# Mutating a minibinder against a YceD family protein

The target was a YceD family protein from Thiobacillus.

Target sequence: MSAFPRLAREFTQGALFCRVAGQTDQRGGLSLLLAIHGEVELTCQRCLGGMRHTVQIERTLHLARNETELERLDALPDGDAILAGEKLNLVDLVEDEVLLSLPLAAMHAEGECPA

Starting minibinder sequence: SLEEAKEKLEKVAQEFKDEIDDEDAYLEVDIDDDDDDPNEVSISVDPYGSNVDEEIFGELIQQAFQIMLDFLLSSIDKKVSFELDWFYDINN

Structure prediction before any mutation:
Amino acid sequence: MSAFPRLAREFTQGALFCRVAGQTDQRGGLSLLLAIHGEVELTCQRCLGGMRHTVQIERTLHLARNETELERLDALPDGDAILAGEKLNLVDLVEDEVLLSLPLAAMHAEGECPA
Amino acid sequence: SLEEAKEKLEKVAQEFKDEIDDEDAYLEVDIDDDDDDPNEVSISVDPYGSNVDEEIFGELIQQAFQIMLDFLLSSIDKKVSFELDWFYDINN
């Protein structure tokens, strides 16, 4: 059984380097850096053959201890925020970011499907 | 506290060694709490070894992450950081 079951359904092969880093800022605010990069193989929706795709993700998420802090952080123009006062699922975070980065329909460029 | 986080991380490291089907597998825990400021703490966790059993590997990585996150969330007036890296092979 795969540690990343949703990714295993989308990719036929590949490798990803994953890093999660947490830190405090000068004001006592909390952030989480999520970095994911590597090369994976998608299934072309036209020919059903393998299709190379590069994953390159770096996201900074602001951590909120409660709903009030989450609301404040979500109001900031450049911040994404998540509630972290309880358990935070690392697998879900990684899978969500990778899946959001994928093309809506994976297809080779026109005329590039192999015979 | 840091001592509680260290103790919990050492237990995860022992479970990593016991549960992963690779005698050379281990989870390295590095805690740096003595640079120039006793209120600065850095935690780094690095798993080594085969990830033949991805489910167990994922559970242990999640435990290490949550321990470090809980420590970060509970720190007040401290400069805390943590880092966790791992490699995921996709082979379907």

All structures and binding changes here were computed predictions, not measurements.

1. The first trial made binder mutations I61K, L69Y and D89S. In helix 2, I61 grazed target L90 and L69 rested against target L88; in strand 3, D89 brushed target G14 and A15. Predicted binding was about the same, so the starting design remained the current lead. Y69 added a hydrogen bond to the backbone of target G85, but binder E54 lost its hydrogen bonds to the target, perhaps offsetting that gain.

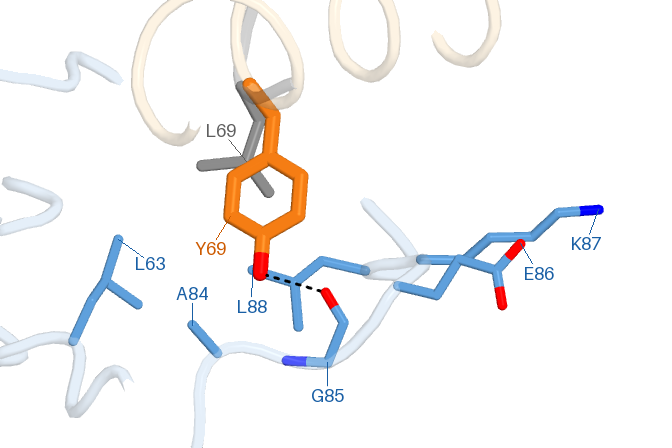
L69Y near target G85 and L88, with the old side chain gray, the new one orange and target residues blue. Only one of the repeated predictions is pictured each time, with dashes for its possible hydrogen bonds; a bond that most other predictions lack is treated as absent in the text.

2. Next came E54K and E83L. In helix 2, E54 hydrogen-bonded to target S2 and A3, while E83 in strand 3 formed a salt bridge with target R19. The pair was predicted to leave binding essentially unchanged. Those polar interactions disappeared, suggesting they were dispensable or compensated: L83 lay against target R19 and A21, and binder D53 now bonded to target S2.

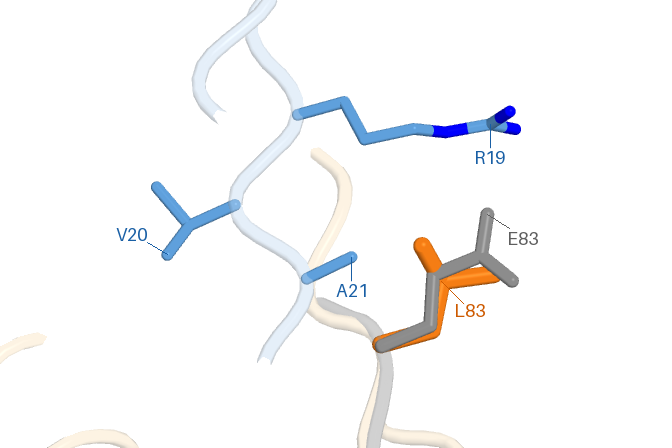
E83L beside target R19 and A21.

3. L84D, D85E and I90A all fell in strand 3. L84 touched target V20, D85 salt-bridged target R19, and I90 nestled among target F11, Q13, G14 and L16. The combination was predicted to impair binding. Backbone pairing and the salt bridge survived, but side-chain contact with target V20, F11 and L16 did not. Lost hydrophobic coverage, or a charge beside valine, may have been responsible.

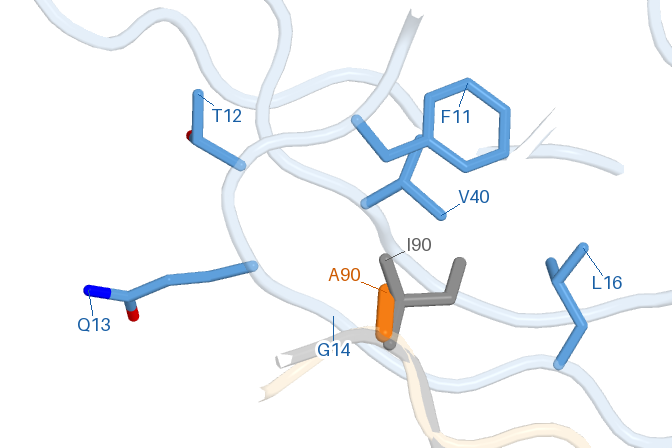
I90A among target F11, Q13, G14 and L16.

4. This trial combined L84W, Y88V and I90Y. L84 met target V20, Y88 contacted target S2, F4 and L7, and I90 sat by target F11 and L16. Binding was predicted to be greatly impaired. W84 kept only its backbone bond and V88 lost target S2 and L7, although Y90 reached target L7 and A8. The larger rings may have fitted poorly, but no single cause was isolated.

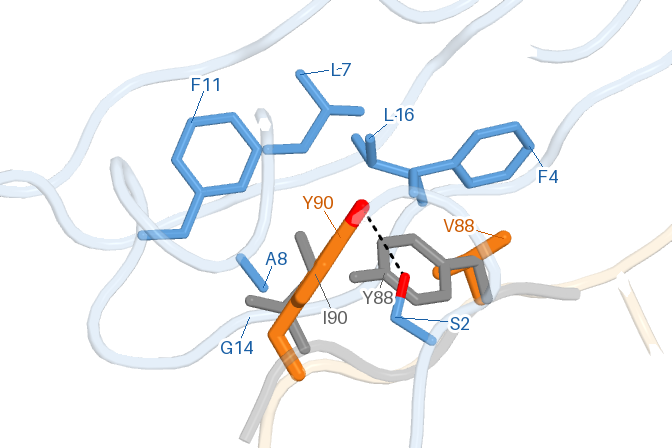
I90Y and Y88V near target F4, L7, F11 and L16.

5. L73Y, L84P and D85Y followed. Helix residue L73 contacted target R65 and A84, L84 paired with the backbone of target V20, and D85 engaged target F17 and R19. These mutations were predicted to impair binding severely. Y73 shifted to target L30, and both the pairing at target V20 and the D85 salt bridge vanished. Proline has no amide hydrogen to donate, so it plausibly disrupted the strand pairing.

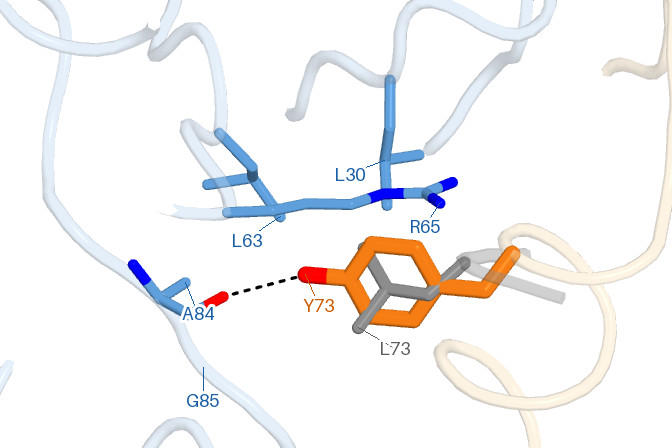
L73Y with target L30, R65 and A84.

6. E55G changed a helix residue that grazed target M1, and L84Q changed the leucine against target V20. Little change in binding was predicted. G55 gained a backbone bond to target M1, while Q84 kept its backbone pairing without the side-chain contact. Losing that contact was therefore probably not enough to explain the earlier results; a neutral, flexible side chain seemed tolerable here.

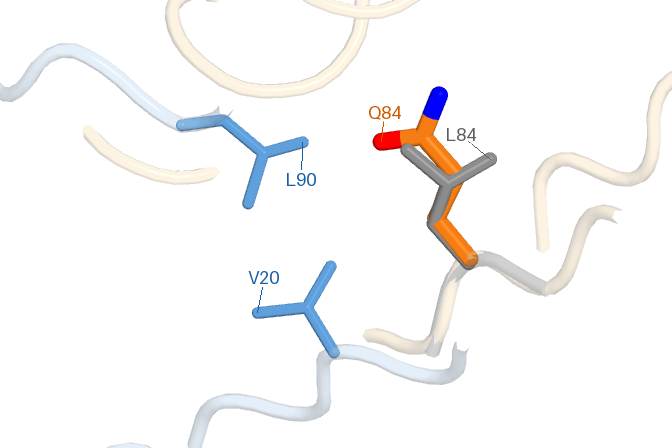
L84Q near target V20 and L90.

7. E54M, F82Y and E83D were tried together. E54 bonded to target S2 and A3, F82 lay against target A21, G22 and L32, and E83 salt-bridged target R19. The prediction was a large impairment of binding. D83 kept the bridge, but M54 lost its hydrogen bonds and Y82 lost target A21 and L32. Since trial 2 had tolerated changes at 54 and 83, suspicion fell on the tyrosine hydroxyl in a nonpolar spot.

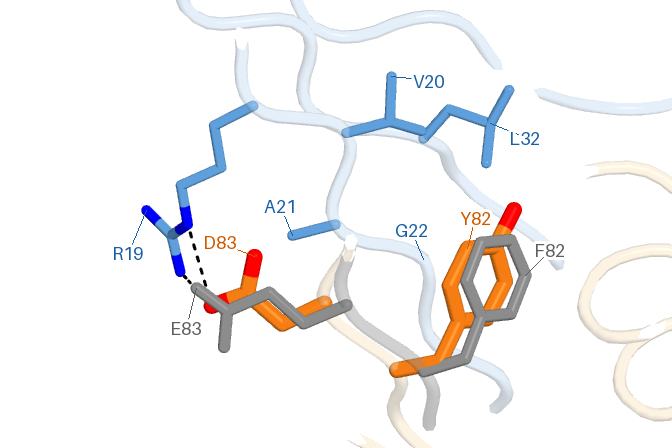
F82Y and E83D beside target R19, A21, G22 and L32.

8. The next mutations were E55Y, L69Q and E83W, at residues that respectively grazed target M1, touched target L88 and salt-bridged target R19. They were predicted to impair binding. Y55 settled against target M1, Q69 moved to target A84 and G85, and W83 covered target R19 and A21. These contacts apparently did not make up for losing the leucine contact and the salt bridge together.

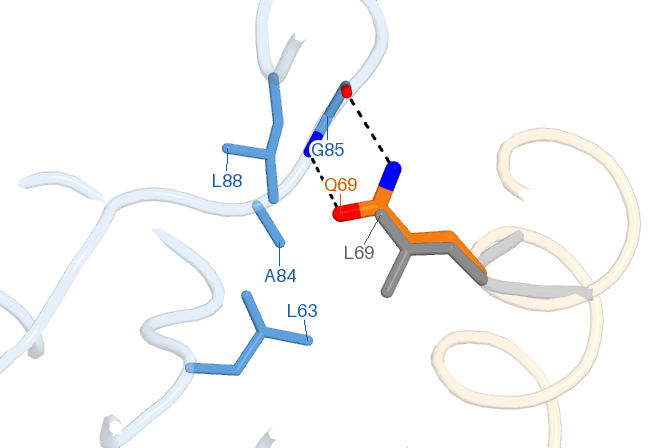
L69Q near target A84, G85 and L88.

9. V80N and F87D both lay in strand 3. V80 hydrogen-bonded through its backbone to target T24, and F87 rested on target A15 and L16. The pair was predicted to improve binding and became the current lead. Both new residues made only faint contact, while binder K79 gained target T24 and binder F82 gained target V20. The strand may have settled differently, but the contacts offered no clear explanation.

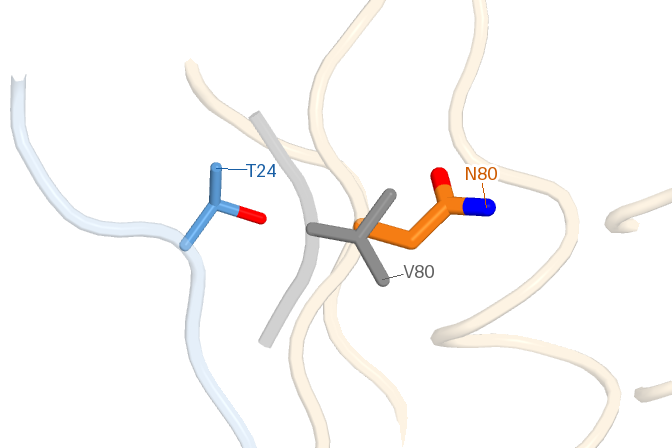
V80N beside target T24.

10. I61F, L84H and D85A were made in this new lead. I61 brushed target L90, L84 met target V20, and D85 touched target F17 and R19. Predicted binding was sharply impaired. F61 pressed against target L90, A85 kept its neighbors, and H84 retained only backbone pairing. As with tryptophan, a rigid ring may have suited position 84 poorly, though the other mutations could have contributed.

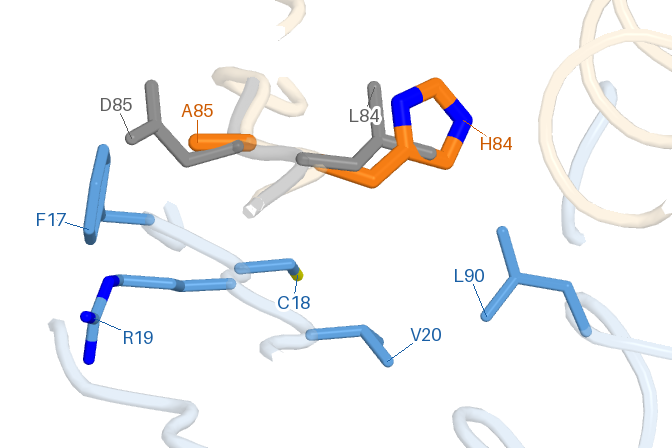
L84H and D85A with target F17, R19 and V20.

11. S81N, E83T and Y88I again altered strand 3. S81 skimmed target G22 and Q23, E83 contacted target R19 and A21, and Y88 bonded to target S2 and touched target F4. An improvement in binding was predicted, and all three joined the current lead. N81 hydrogen-bonded to the backbone of target T24, and T83 touched target R19 without a salt bridge. I88 met target F4 and C18, while binder I90 gained target L7 and A8. A closer hydrophobic fit and the new bond may both have helped.

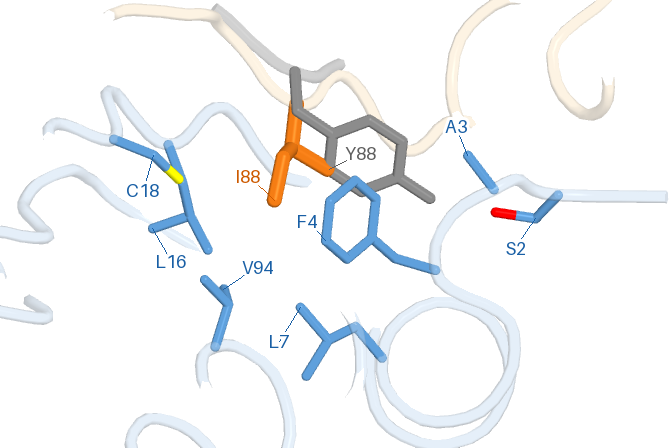
Y88I among target F4, L16 and C18.

12. G58A and N80V changed a helix glycine grazing target A3 and the asparagine grazing target T24. Together they were predicted to impair binding. A58 remained marginal, and V80 recovered its bonds to target T24, but binder K79 lost target T24 and D25. This echoed trial 9, hinting that the arrangement of the K79 loop mattered more than the recovered bonds.

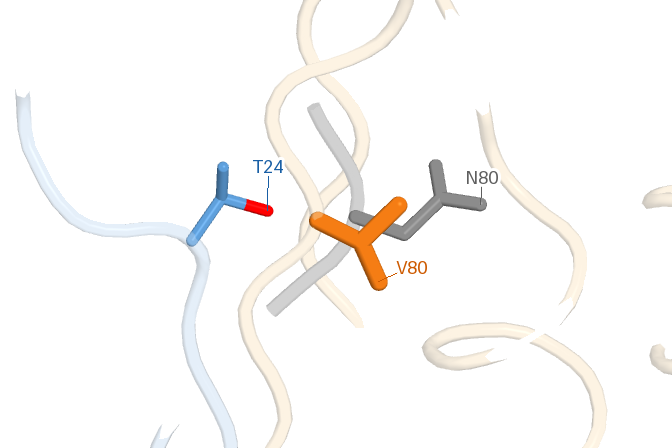
N80V beside target T24.

13. S44V, E54Q and W86F came next. S44 in strand 2 had no consistent target contact, E54 bonded to target S2, and W86 in strand 3 sat among target F4, C18, L90 and V94. The model predicted impaired binding. Q54 touched target M1, S2 and A3 without the hydrogen bond, and F86 no longer reached target V94. The smaller ring probably filled this hydrophobic pocket less well.

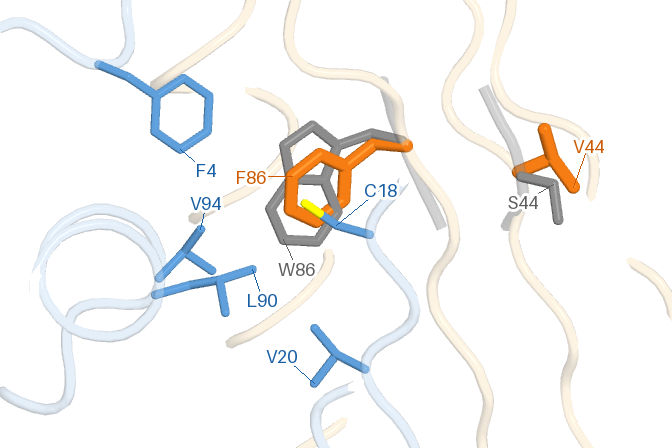
W86F and S44V, with target F4, C18, L90 and V94.

14. This trial joined K79R, D85N and W86I. K79 contacted target T24 and D25, D85 salt-bridged target R19, and W86 occupied the pocket around target F4 and V94. Binding was predicted to be impaired. R79 extended to target Q26, but N85 made a hydrogen bond in place of the bridge, and I86 kept only backbone pairing. Vacating the pocket seemed the likeliest cost.

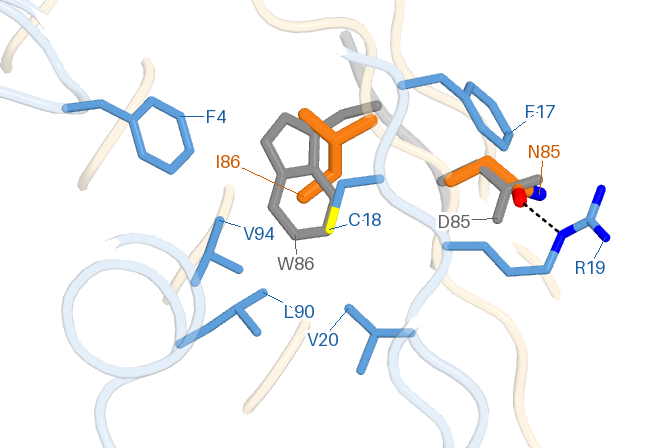
W86I and D85N near target F4, C18, R19 and V94.

15. G58A was then paired with W86I, replacing the glycine near target A3 and the tryptophan in the pocket. This too was predicted to impair binding. A58 now rested against target A3, while I86 again lost all of tryptophan's side-chain contacts. With D85 unchanged, the result strengthened the inference that isoleucine was too short here.

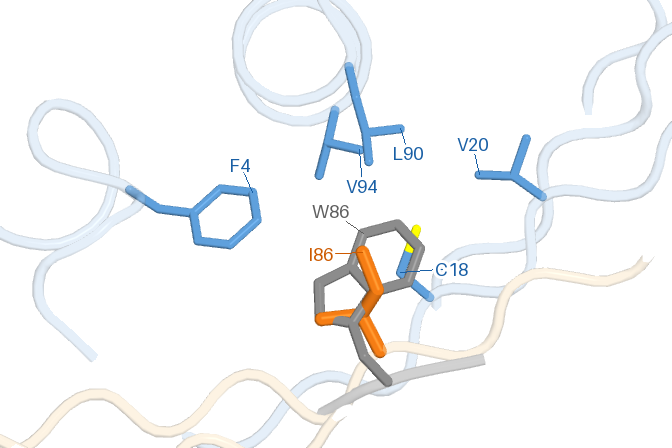
W86I with target F4, C18, L90 and V94.

16. K79I and D85N replaced the lysine contacting target T24 and D25 and the aspartate bridging to target R19. Impaired binding was again the prediction. I79 scarcely reached target T24, binder N81 lost its bond there, and N85 hydrogen-bonded to target R19 without a complementary charge. Either the altered loop or the missing bridge could have been the cause.

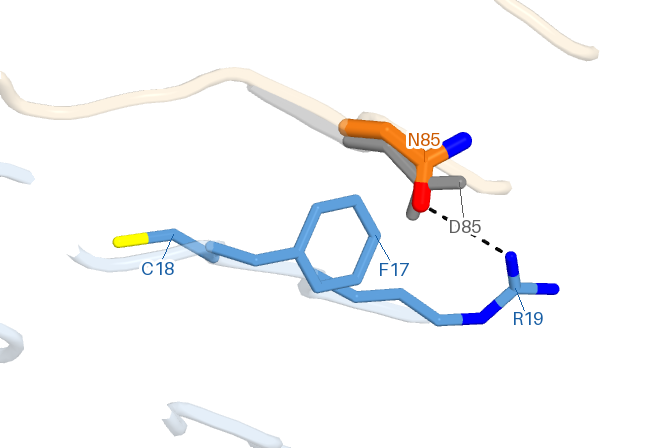
D85N beside target F17 and R19.

17. D85N, W86I and D89I changed the partner of target R19, the pocket tryptophan, and an aspartate brushing target G14 and A15. The set was predicted to impair binding. N85 kept only a hydrogen bond, I86 only its backbone pairing, and I89 hardly met target G14. The added hydrophobic residue apparently could not replace the lost bridge and pocket contacts.

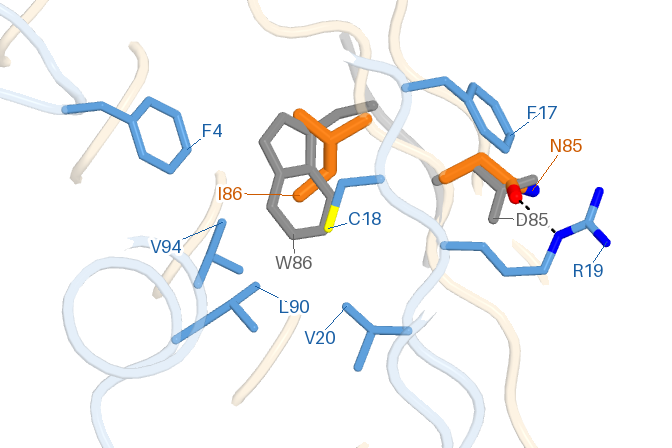
W86I and D85N with target F17, C18, R19 and L90.

The best design overall came from trial 11 and carried V80N, S81N, E83T, F87D and Y88I. It was predicted to bind better than the start, with a confidently modelled interface.

Final sequence: SLEEAKEKLEKVAQEFKDEIDDEDAYLEVDIDDDDDDPNEVSISVDPYGSNVDEEIFGELIQQAFQIMLDFLLSSIDKKNNFTLDWDIDINN

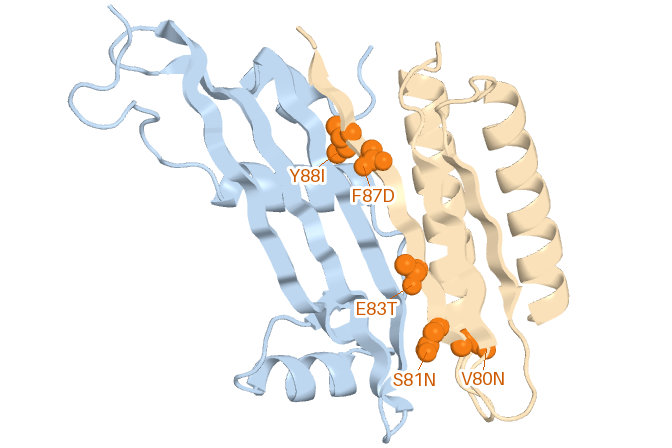
The final complex, with the target pale blue, the binder pale orange and side chains that differ from the start as orange spheres.

For this target, the predictions favored a binder strand whose positions 82, 84, 86, 88 and 90 paired with the backbone of target G22, V20, C18, L16 and G14. Its preferred side chains were hydrophobic: phenylalanine at 82, leucine at 84 (with glutamine tolerated), a pocket-filling tryptophan at 86, and isoleucines at 88 and 90. Alongside, binder helix residues F65, L69 and L72 covered nonpolar target surface, while binder Q62 and N92 hydrogen-bonded to the target backbone.

Among polar residues, the predictions favored binder D85 opposite target R19, and binder K79, N80 and N81 near target T24; position 83 needed no charge. They disfavored designs with proline, aspartate or a ring at 84, tyrosine at 82, a smaller residue at 86, or no negative charge at 85. Because every trial combined mutations, each preference remained an inference, best supported where it recurred.